Side-chain changes in an antibody Fv against a Bacillaceae galectin

The target is a galectin from Bacillaceae, or possibly one domain of it: MLTEADAFRKDGFITVVLFGRLPTPCDEVVVLGYYPANEFGPARVFLREGRKPGMENMFCIQTLGKIWSINRIIPDRYSPIVEIYINDQLVREIRVIEFTELGFHNLH

The starting binder is an antibody Fv: VH: EVQLVQSGAEVKKPGESLKISCKGSGYTSTDQSTGWVRQMPGKGLEWMGIIYTGSGVIRYSPSFQGQVTISADKSISTAYLQWSSLKASDTAMYYCARKGQSPWMRDTLLYWGQGTLVTVSS VL: QSVLTQPPSVSGAPGQRVTISCTGSSSNIGGGSVVHWYQQLPGTAPKLLIYGNNYRASGVPDRFSGSKSGTSASLAITGLQSEDEADYYCQSFIRDQYIWVFGGGTKLTVL

Modelled complex:
């Protein structure tokens, strides 16, 4: 489950920061890919969230899994947004905030 | 299925304000981004701009920047196009359109409203 | 003025092949931007015909095809039929400004 998503541009690179929580301890999140804007759309991040390989049929304690965080850097000068997909579904469309726009200070 | 229904035709005088609407259905809650296209009588299609409702980002064609306002109310799945002061040259058909939902079609205008005819005459 | 230039009109007899050009520049088509094509039948809203240079939208017959080379794109219609009489628009994307532009449109007349 995605809980927080932010995107910032500095010097032609978008830093995407994602936070979430796994539904159960038997689940995982994997970055399938991340891309600059291209002929098919804006800058995008693709994730898979689901049972860890080999645990599809196993008993799993029904409690919340770990908090997860993902940080990726996308070379992109122009995309005004980043689309976040989990399991092929668009779950978030986030604004790319320019490094100096609101006085944000981003340490890279 | 995605459907876009636009507000009815308008007859206005120069100097009047106007806000036309485009209501969508069949979307996921995340993807309500809506573009606007002008077609003057007997003329071609002109891309006016788009609002990305998930982020609140708006992009205008340079020809329309400062001439119109694009907005949306995500809670009712409705996008708006508005003028503060209409001119006779604003007489046109106005279409709303939305992007393809497939990751490979995000730069297309796949779904179109029926159009709103705006007539501005003195 | 349109960034993408199309001939104002083209014509063909039934069964013939026609092409409609869409000429841009190095800042769009020549810079790798894709071209989409829309058909507008008389009195109707436009519909997507070709996307991503050469992919047909759902329900579009295979006698419609698209291509791109250099700074230009082309829509080809083979086996021309009377229902193909419509206006055709190319559309591309300007990456530097993250905006869309349409061509001026081409009226296809079936003789």
């Amino acid at each position: 489950m995605l809980t927080e998503a932010d995107a910032f541009r500095k010097d032609g690179f978008i830093t995407v920061v994602l936070f979430g929580r796994l539904p159960t301890p038997c689940d995982e999140v994997v970055v399938l890919g991340y891309y600059p804007a291209n002929e098919f759309g804006p800058a995008r991040v693709f994730l898979r969230e689901g049972r860890k390989p080999g645990m599809e049929n196993m008993f799993c304690i029904q409690t919340l899994g770990k908090i997860w965080s993902i940080n990726r850097i996308i070379p992109d000068r122009y995309s005004p947004i980043v689309e976040i997909y989990i399991n092929d579904q668009l779950v978030r469309e986030i604004r790319v905030i320019e490094f100096t726009e609101l006085g944000f200070h981003n340490l890279h | 299925e995605v459907q876009l229904v636009q507000s009815g035709a308008e007859v206005k005088k120069p100097g009047e304000s106007l806000k036309i609407s485009c209501k969508g259905s069949g979307y996921t809650s995340t993807d309500q981004s809506t573009g606007w296209v002008r077609q003057m009588p007997g003329k071609g299609l002109e891309w006016m701009g788009i609002i990305y409702t998930g982020s609140g980002v708006i992009r205008y064609s340079p020809s329309f920047q400062g001439q119109v306002t694009i907005s949306a109310d995500k809670s009712i799945s409705t996008a708006y196009l508005q003028w503060s002061s209409l001119k006779a040259s604003d007489t046109a058909m106005y279409y709303c359109a939305r992007k393809g939902q497939s990751p490979w079609m995000r730069d297309t205008l796949l779904y179109w409203g029926q159009g709103t005819l705006v007539t501005v005459s003195s | 003025q349109s960034v993408l230039t199309q001939p104002p009109s083209v014509s063909g007899a039934p069964g013939q092949r026609v092409t409609i050009s869409c000429t841009g520049s190095s800042s769009n088509i020549g810079g790798g931007s894709v071209v989409h094509w829309y058909q507008q039948l008389p009195g109707t809203a436009p519909k997507l015909l070709i996307y991503g240079n050469n992919y047909r939208a759902s329900g579009v017959p295979d006698r419609f095809s698209g291509s791109k080379s250099g700074t230009s794109a082309s829509l080809a219609i083979t086996g021309l039929q009377s229902e193909d009489e419509a206006d055709y628009y190319c559309q591309s994307f300007i990456r530097d400004q993250y905006i869309w532009v349409f061509g001026g449109g081409t009226k296809l007349t079936v003789l």

Numbering is sequential along each chain rather than by an antibody scheme. Binder residues carry a VH or VL label, and numbered residues without one belong to the target. All structures and binding effects here are computed predictions, not experimental findings.

The site combines loops with a stretch of sheet. One target loop runs from Ala37 to Pro42 and includes Glu39 and Phe40, while another presents Tyr78, Ser79 and Pro80. The strands contribute Arg44, Phe46, Ile81, Glu83, Tyr85 and the segment from Leu90 to Arg95, so hydrophobic patches lie among charges of both signs. Each trial is made on the best design so far, called the baseline, and is compared with it.

Trial 1 introduces VH Tyr52His/VL Val34Asn, and predicted affinity for the target worsens. In the baseline, the CDR-H2 tyrosine lies against Ile81 and Glu93, and the CDR-L1 valine touches Glu39. Histidine offers a smaller ring and asparagine a more polar surface, so either could weaken the packing. The variant cannot be placed reliably on the target, however, and its new contacts are unknown.

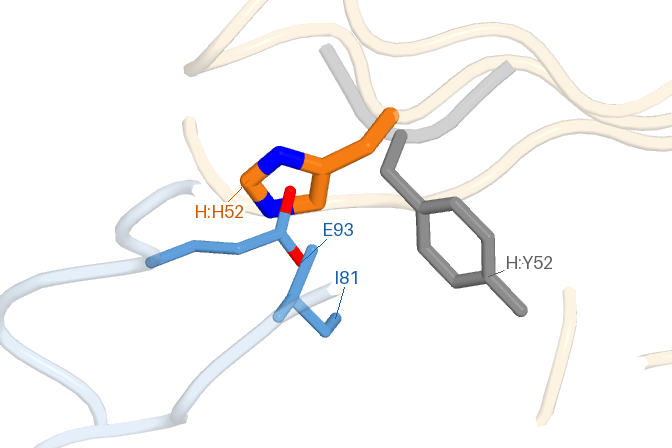
VH Tyr52His near target Ile81 and Glu93, overlaid on the earlier design's pose, with the old side chain gray, the new one orange and the target residues blue. Dashes in these pictures mark polar contacts in a single prediction; the discussion ignores those that don't recur across predictions.

In trial 2, VL Asp96Ile/VL Tyr98Leu lowers computed affinity relative to the baseline. Both positions are in CDR-L3, where the aspartate rests on Tyr78 and the tyrosine covers Pro42, Ser79 and Pro80. Aromatic rings stack well on prolines, and leucine may be a poor substitute. With paired changes and no dependable model of the complex, that remains an inference.

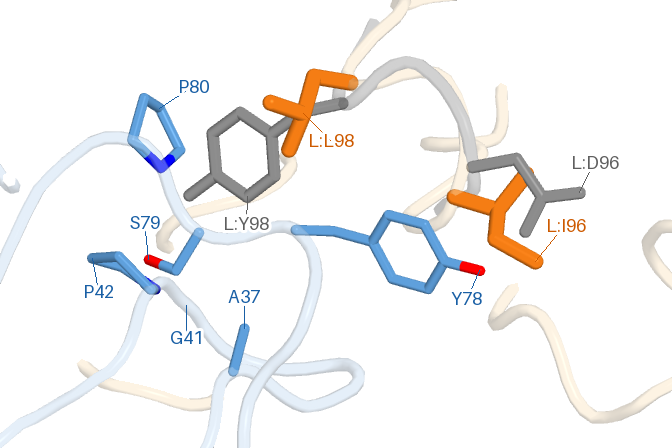
VL Asp96Ile/VL Tyr98Leu overlaid on the earlier pose, with target Ala37, Pro42, Tyr78, Ser79 and Pro80.

Trial 3, VH Val57Tyr/VH Arg106Glu, makes for a worse predicted binder. The CDR-H2 valine sits against Ile81 and Arg95. The CDR-H3 arginine forms a salt bridge with Glu83 and a main-chain hydrogen bond with the backbone of Phe40. No clear binding geometry emerges for the variant. An acid facing Glu83 is the obvious suspect, although the bulkier tyrosine may also contribute.

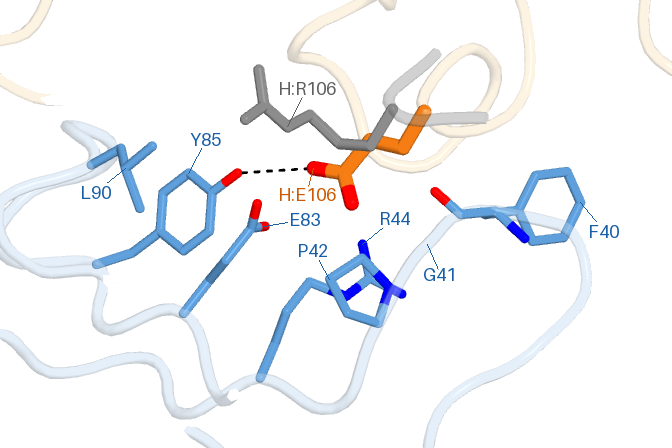
VH Arg106Glu among target Phe40, Gly41, Pro42, Arg44, Glu83 and Tyr85.

In trial 4, modelled affinity following VH Pro103Trp decreases. This CDR-H3 proline nestles against Phe46 and Tyr85 while its backbone hydrogen-bonds to Arg44. The variant's placement is uncertain, but tryptophan is much larger and lacks proline's restraint on the main chain, so it may crowd the patch or alter the loop's shape.

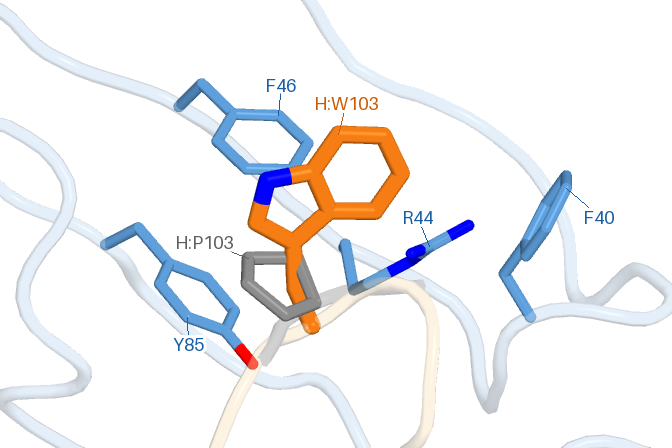
VH Pro103Trp beside target Phe40, Arg44, Phe46 and Tyr85.

For the binder carrying VH Trp104Ile, in trial 5, association is predicted to be disfavored relative to the baseline. The tryptophan, also in CDR-H3, lies against Phe40. There is no trustworthy view of the isoleucine at the interface, but this change stands alone and suggests that a short, branched side chain cannot replace the broad indole face.

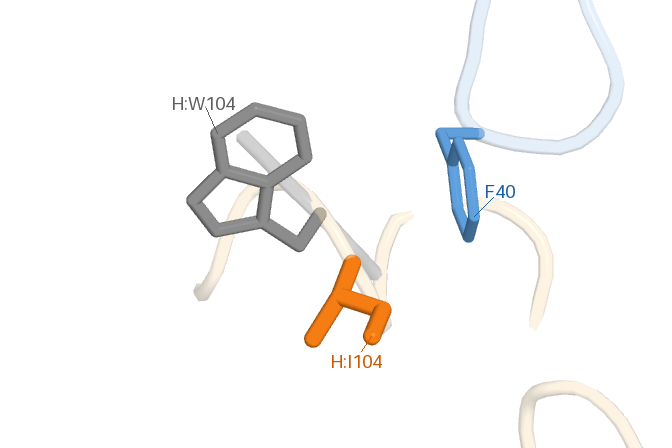
VH Trp104Ile next to target Phe40.

Trial 6 brings in VH Trp104Phe/VL Arg95Ile, and expected affinity worsens. Phenylalanine keeps an aromatic ring available for Phe40, though a smaller one, and the CDR-L3 arginine only grazes Ala37 and Tyr78 in the baseline. Aromatic character alone may not be enough at VH 104, but the complex is poorly defined and the VL change cannot be excluded.

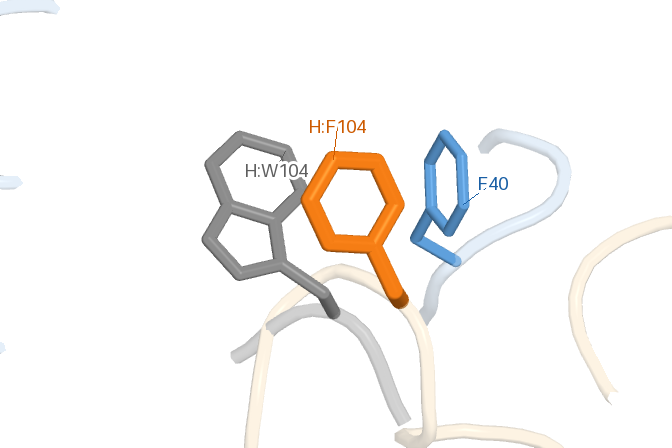
VH Trp104Phe overlaid on the earlier pose, next to target Phe40.

In trial 7, VH Trp104Leu/VL Asp96Trp takes predicted affinity below the baseline. Leucine removes the ring that meets Phe40, while the new tryptophan adds one at the position facing Tyr78. The variant settles into no convincing orientation, so whether that ring reaches Tyr78 is unknown.

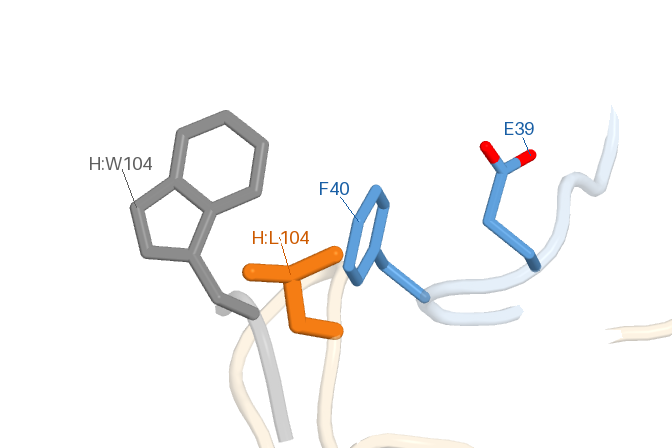
VH Trp104Leu overlaid on the earlier pose, with target Glu39 and Phe40.

Trial 8, VH Gly54Asp/VH Trp104Phe, gives a binder that is computed to be worse. The backbone of the CDR-H2 glycine hydrogen-bonds to Glu93, so aspartate would bring a negative charge close to another and restrict a flexible position. The ring facing Phe40 also shrinks again. Either could explain the result, and no reliable structure is available to inspect.

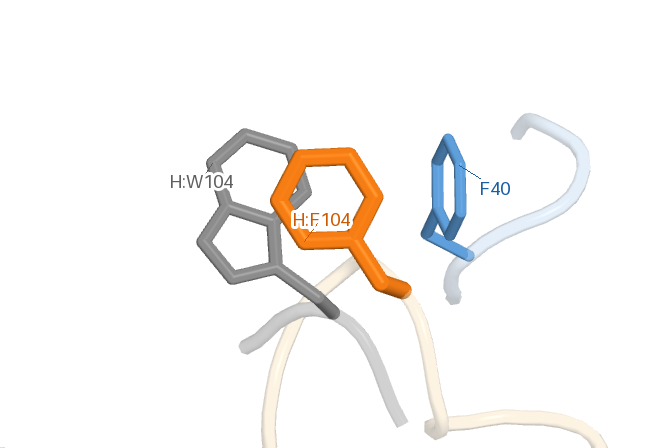
VH Trp104Phe and target Phe40, with the variant superposed on the earlier pose.

In trial 9, predicted affinity after VH Tyr52Asn/VL Val34Lys decreases. Lysine could in principle pair with Glu39, which the valine touches, but the docking is too uncertain to show this. Asparagine gives up the ring that covers Ile81 and Glu93. As in trial 1, lost packing is plausible, and the two positions cannot be separated.

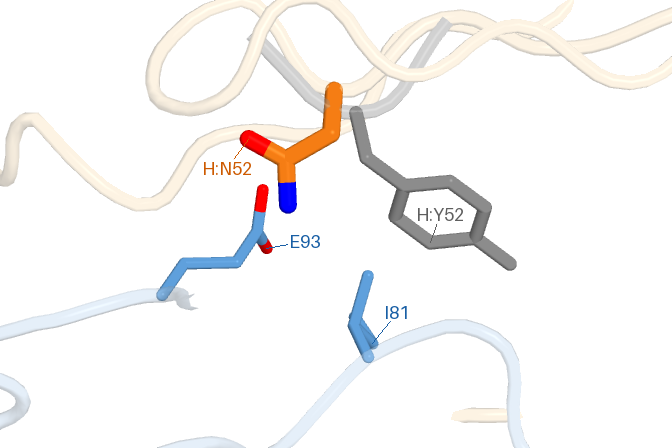
VH Tyr52Asn overlaid on the earlier pose, near target Ile81 and Glu93.

With VH Trp104Leu/VL Asp96Ser, in trial 10, modelled association is less favorable than for the baseline, which is still the starting design. The original residues meet Phe40 and Tyr78 respectively, and their replacements cannot be located with confidence. Leucine at VH 104 has now fared poorly alongside both a large and a small residue at VL 96, which points toward the missing indole.

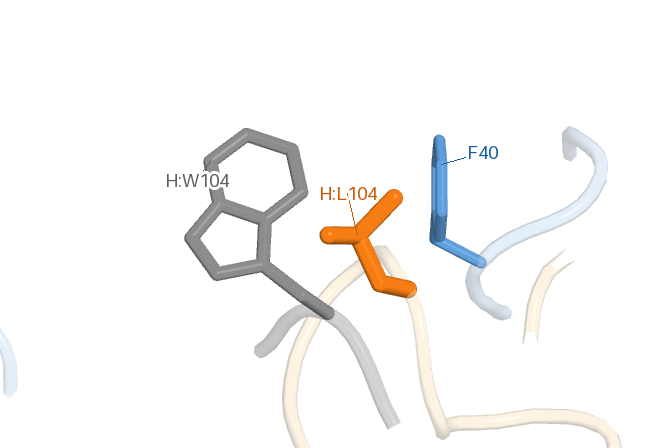
VH Trp104Leu and target Phe40, with the variant superposed on the earlier pose.

Trial 11 introduces VH Asp107Tyr/VL Asp96Ser, and predicted affinity improves. The CDR-H3 aspartate hydrogen-bonds to the backbone of Gly41. Tyrosine keeps that bond, adds one to the backbone of Asn38, and lies against Glu39 and Gly41. The serine touches Tyr78 as its predecessor does. Elsewhere, VH Pro103 gains contact with Phe40 but loses its bond to Arg44, VH Lys99 loses its salt bridge to Glu83, and VL Val34 leaves Glu39.

The tyrosine's fuller fit along the loop is a likely reason for the gain, and shedding negative charge near an acidic surface may help, but neither change is tested alone. Both enter the baseline.

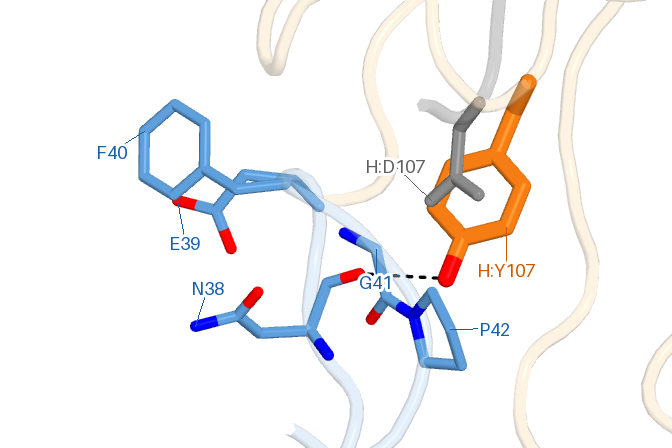
VH Asp107Tyr along target Asn38, Glu39, Phe40, Gly41 and Pro42.

In trial 12, VH Asp31Glu/VL Tyr98Trp raises computed affinity far above the baseline. The CDR-H1 aspartate merely sits near the like charge of Glu93. Glutamate still has that neighbor, but its extra methylene lets it lie against Leu90, Arg92 and Glu93 and hydrogen-bond to the Glu93 backbone. In CDR-L3, the tyrosine at this stage touches Ser79 and Pro80, and tryptophan extends the coverage to Ala37, Pro42 and Tyr78.

The VH Lys99 salt bridge to Glu83 returns, as do the backbone bonds from VH Pro103 to Arg44 and from VH Arg106 to Phe40. VH Ser55 loses a hydrogen bond to Glu93, and VH Pro103 comes off Phe40. Both changes extend reach while keeping similar chemistry, and either may drive the gain. Both are carried forward.

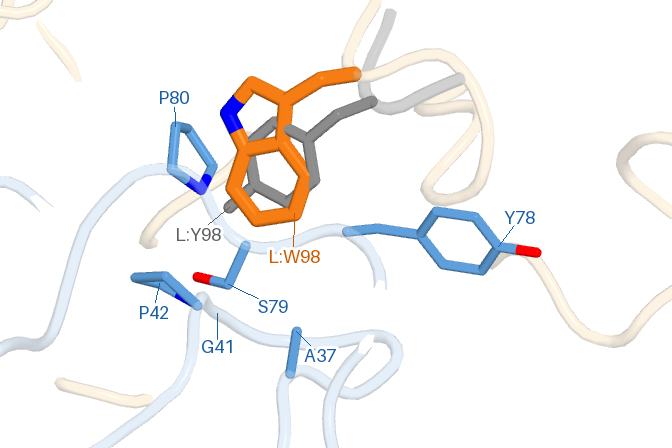
VL Tyr98Trp with target Ala37, Gly41, Pro42, Tyr78, Ser79 and Pro80.

Trial 13, VH Pro103Glu/VL Arg95Leu, makes for an essentially unchanged binder in the prediction. Glutamate exchanges the proline's contacts with Arg44 and Tyr85 for packing against Phe40. The VL arginine, which now rests on Ala37 and Asn38 and bonds to the Asn38 backbone, gives way to a leucine touching Ala37 and Tyr78. VH Arg106 trades its backbone bond with Phe40 for a hydrogen bond to Tyr85, and VH Tyr107 loses contact with Phe40. The gains and losses seem to cancel, and the baseline stays as it is.

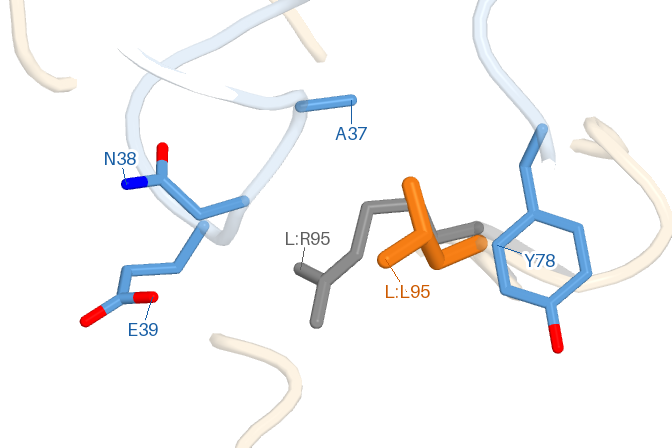
VL Arg95Leu near target Ala37, Asn38, Glu39 and Tyr78.

In trial 14, expected affinity following VH Arg59His/VH Arg106Tyr decreases. The CDR-H2 arginine leans on Pro80, whereas histidine finds no lasting contact. At VH 106, tyrosine still covers Gly41 and Pro42 and also touches Ile81 and Glu83, but the salt bridge and the backbone bond to Phe40 are gone. VH Lys99 loses its own bridge to Glu83, while VH Glu31 slips off Glu93 and VH Val57 off Pro80. Extra packing probably cannot make up for leaving Glu83 without these positive partners, though the histidine may share the blame.

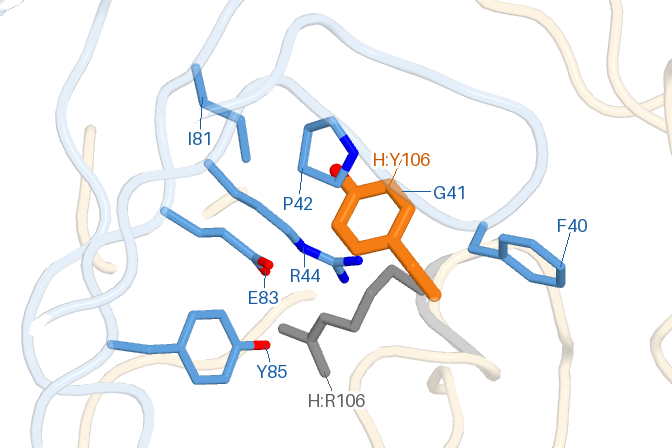
VH Arg106Tyr among target Phe40, Gly41, Pro42, Ile81 and Glu83.

For the binder carrying VH Arg106Ser/VH Tyr107Gly, in trial 15, computed association is disfavored relative to the baseline. Serine only brushes the arginine's partners and cannot form the salt bridge to Glu83. Glycine gives up the tyrosine's packing and its bonds to Asn38 and Gly41, keeping just a glancing contact with Phe40. VL Arg95 also loses its bond to Asn38. These residues appear too small to hold the target loop.

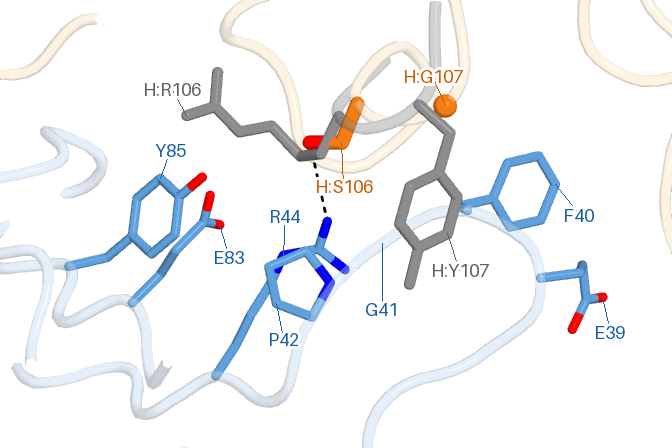
VH Arg106Ser/VH Tyr107Gly with target Glu39, Phe40, Gly41, Pro42, Arg44 and Glu83.

Trial 16 introduces VH Ser55Ala, and predicted affinity improves. Alanine keeps this CDR-H2 position against Glu93, Ile94 and Arg95 but loses the backbone hydrogen bond to Glu93. VH Gly54 and VH Tyr52 also release Glu93, which now forms a salt bridge with VH Arg106. Removing the hydroxyl may free the target glutamate to take a charged partner. The change is kept.

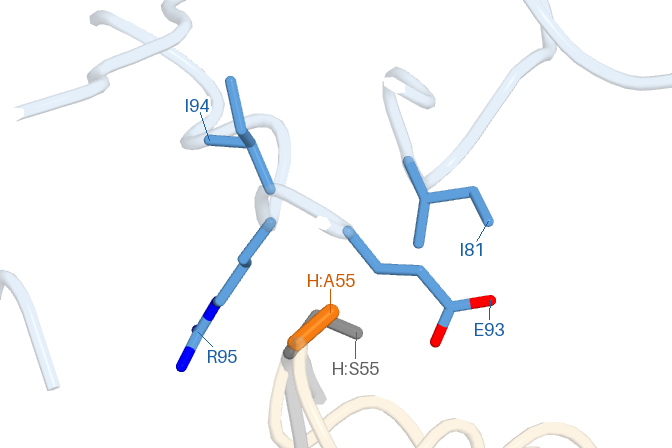
VH Ser55Ala beside target Ile81, Glu93, Ile94 and Arg95.

The best design overall carries VH Asp31Glu/VH Ser55Ala/VH Asp107Tyr/VL Asp96Ser/VL Tyr98Trp. It is predicted to bind far better than the start, and its interface is modelled with confidence.

Its sequence is: VH: EVQLVQSGAEVKKPGESLKISCKGSGYTSTEQSTGWVRQMPGKGLEWMGIIYTGAGVIRYSPSFQGQVTISADKSISTAYLQWSSLKASDTAMYYCARKGQSPWMRYTLLYWGQGTLVTVSS VL: QSVLTQPPSVSGAPGQRVTISCTGSSSNIGGGSVVHWYQQLPGTAPKLLIYGNNYRASGVPDRFSGSKSGTSASLAITGLQSEDEADYYCQSFIRSQWIWVFGGGTKLTVL

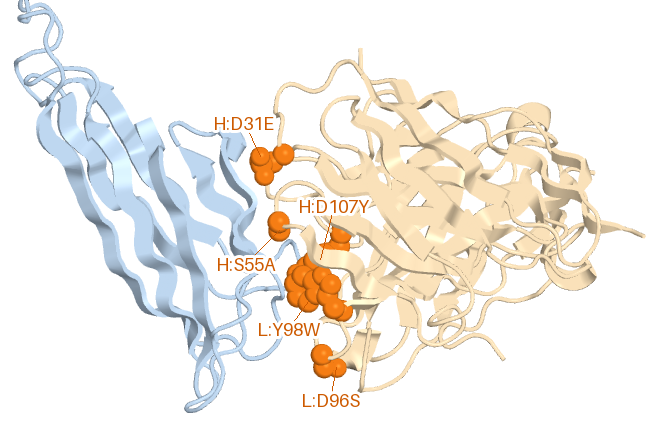
The whole final complex, with the target pale blue, the binder pale orange and the side chains that differ from the start as orange spheres.

Against this target, the predictions favor an interface centered on CDR-H3. They favor tryptophan at VH 104 against Phe40, tyrosine at VH 107 to pack along the same loop and bond to its backbone, and long positive side chains at VH 99 and VH 106 to pair with Glu83 and Glu93. Proline suits VH 103 beside Phe46 and Tyr85, although glutamate is tolerated there in one paired change.

Around that center, the favored design has a broad aromatic at VL 98 spanning Pro42 and Pro80, a glutamate at VH 31 long enough to reach the strand from Leu90 to Glu93, and serine at VL 96. These choices, like the tyrosine at VH 107, rest on paired changes, whereas the small, nonpolar alanine at VH 55 is supported on its own. The predictions argue against shrinking VH 104 or putting tryptophan at VH 103 and, less directly, against removing or reversing the charge at VH 106 or giving up the large rings at VH 52, VH 107 and VL 98.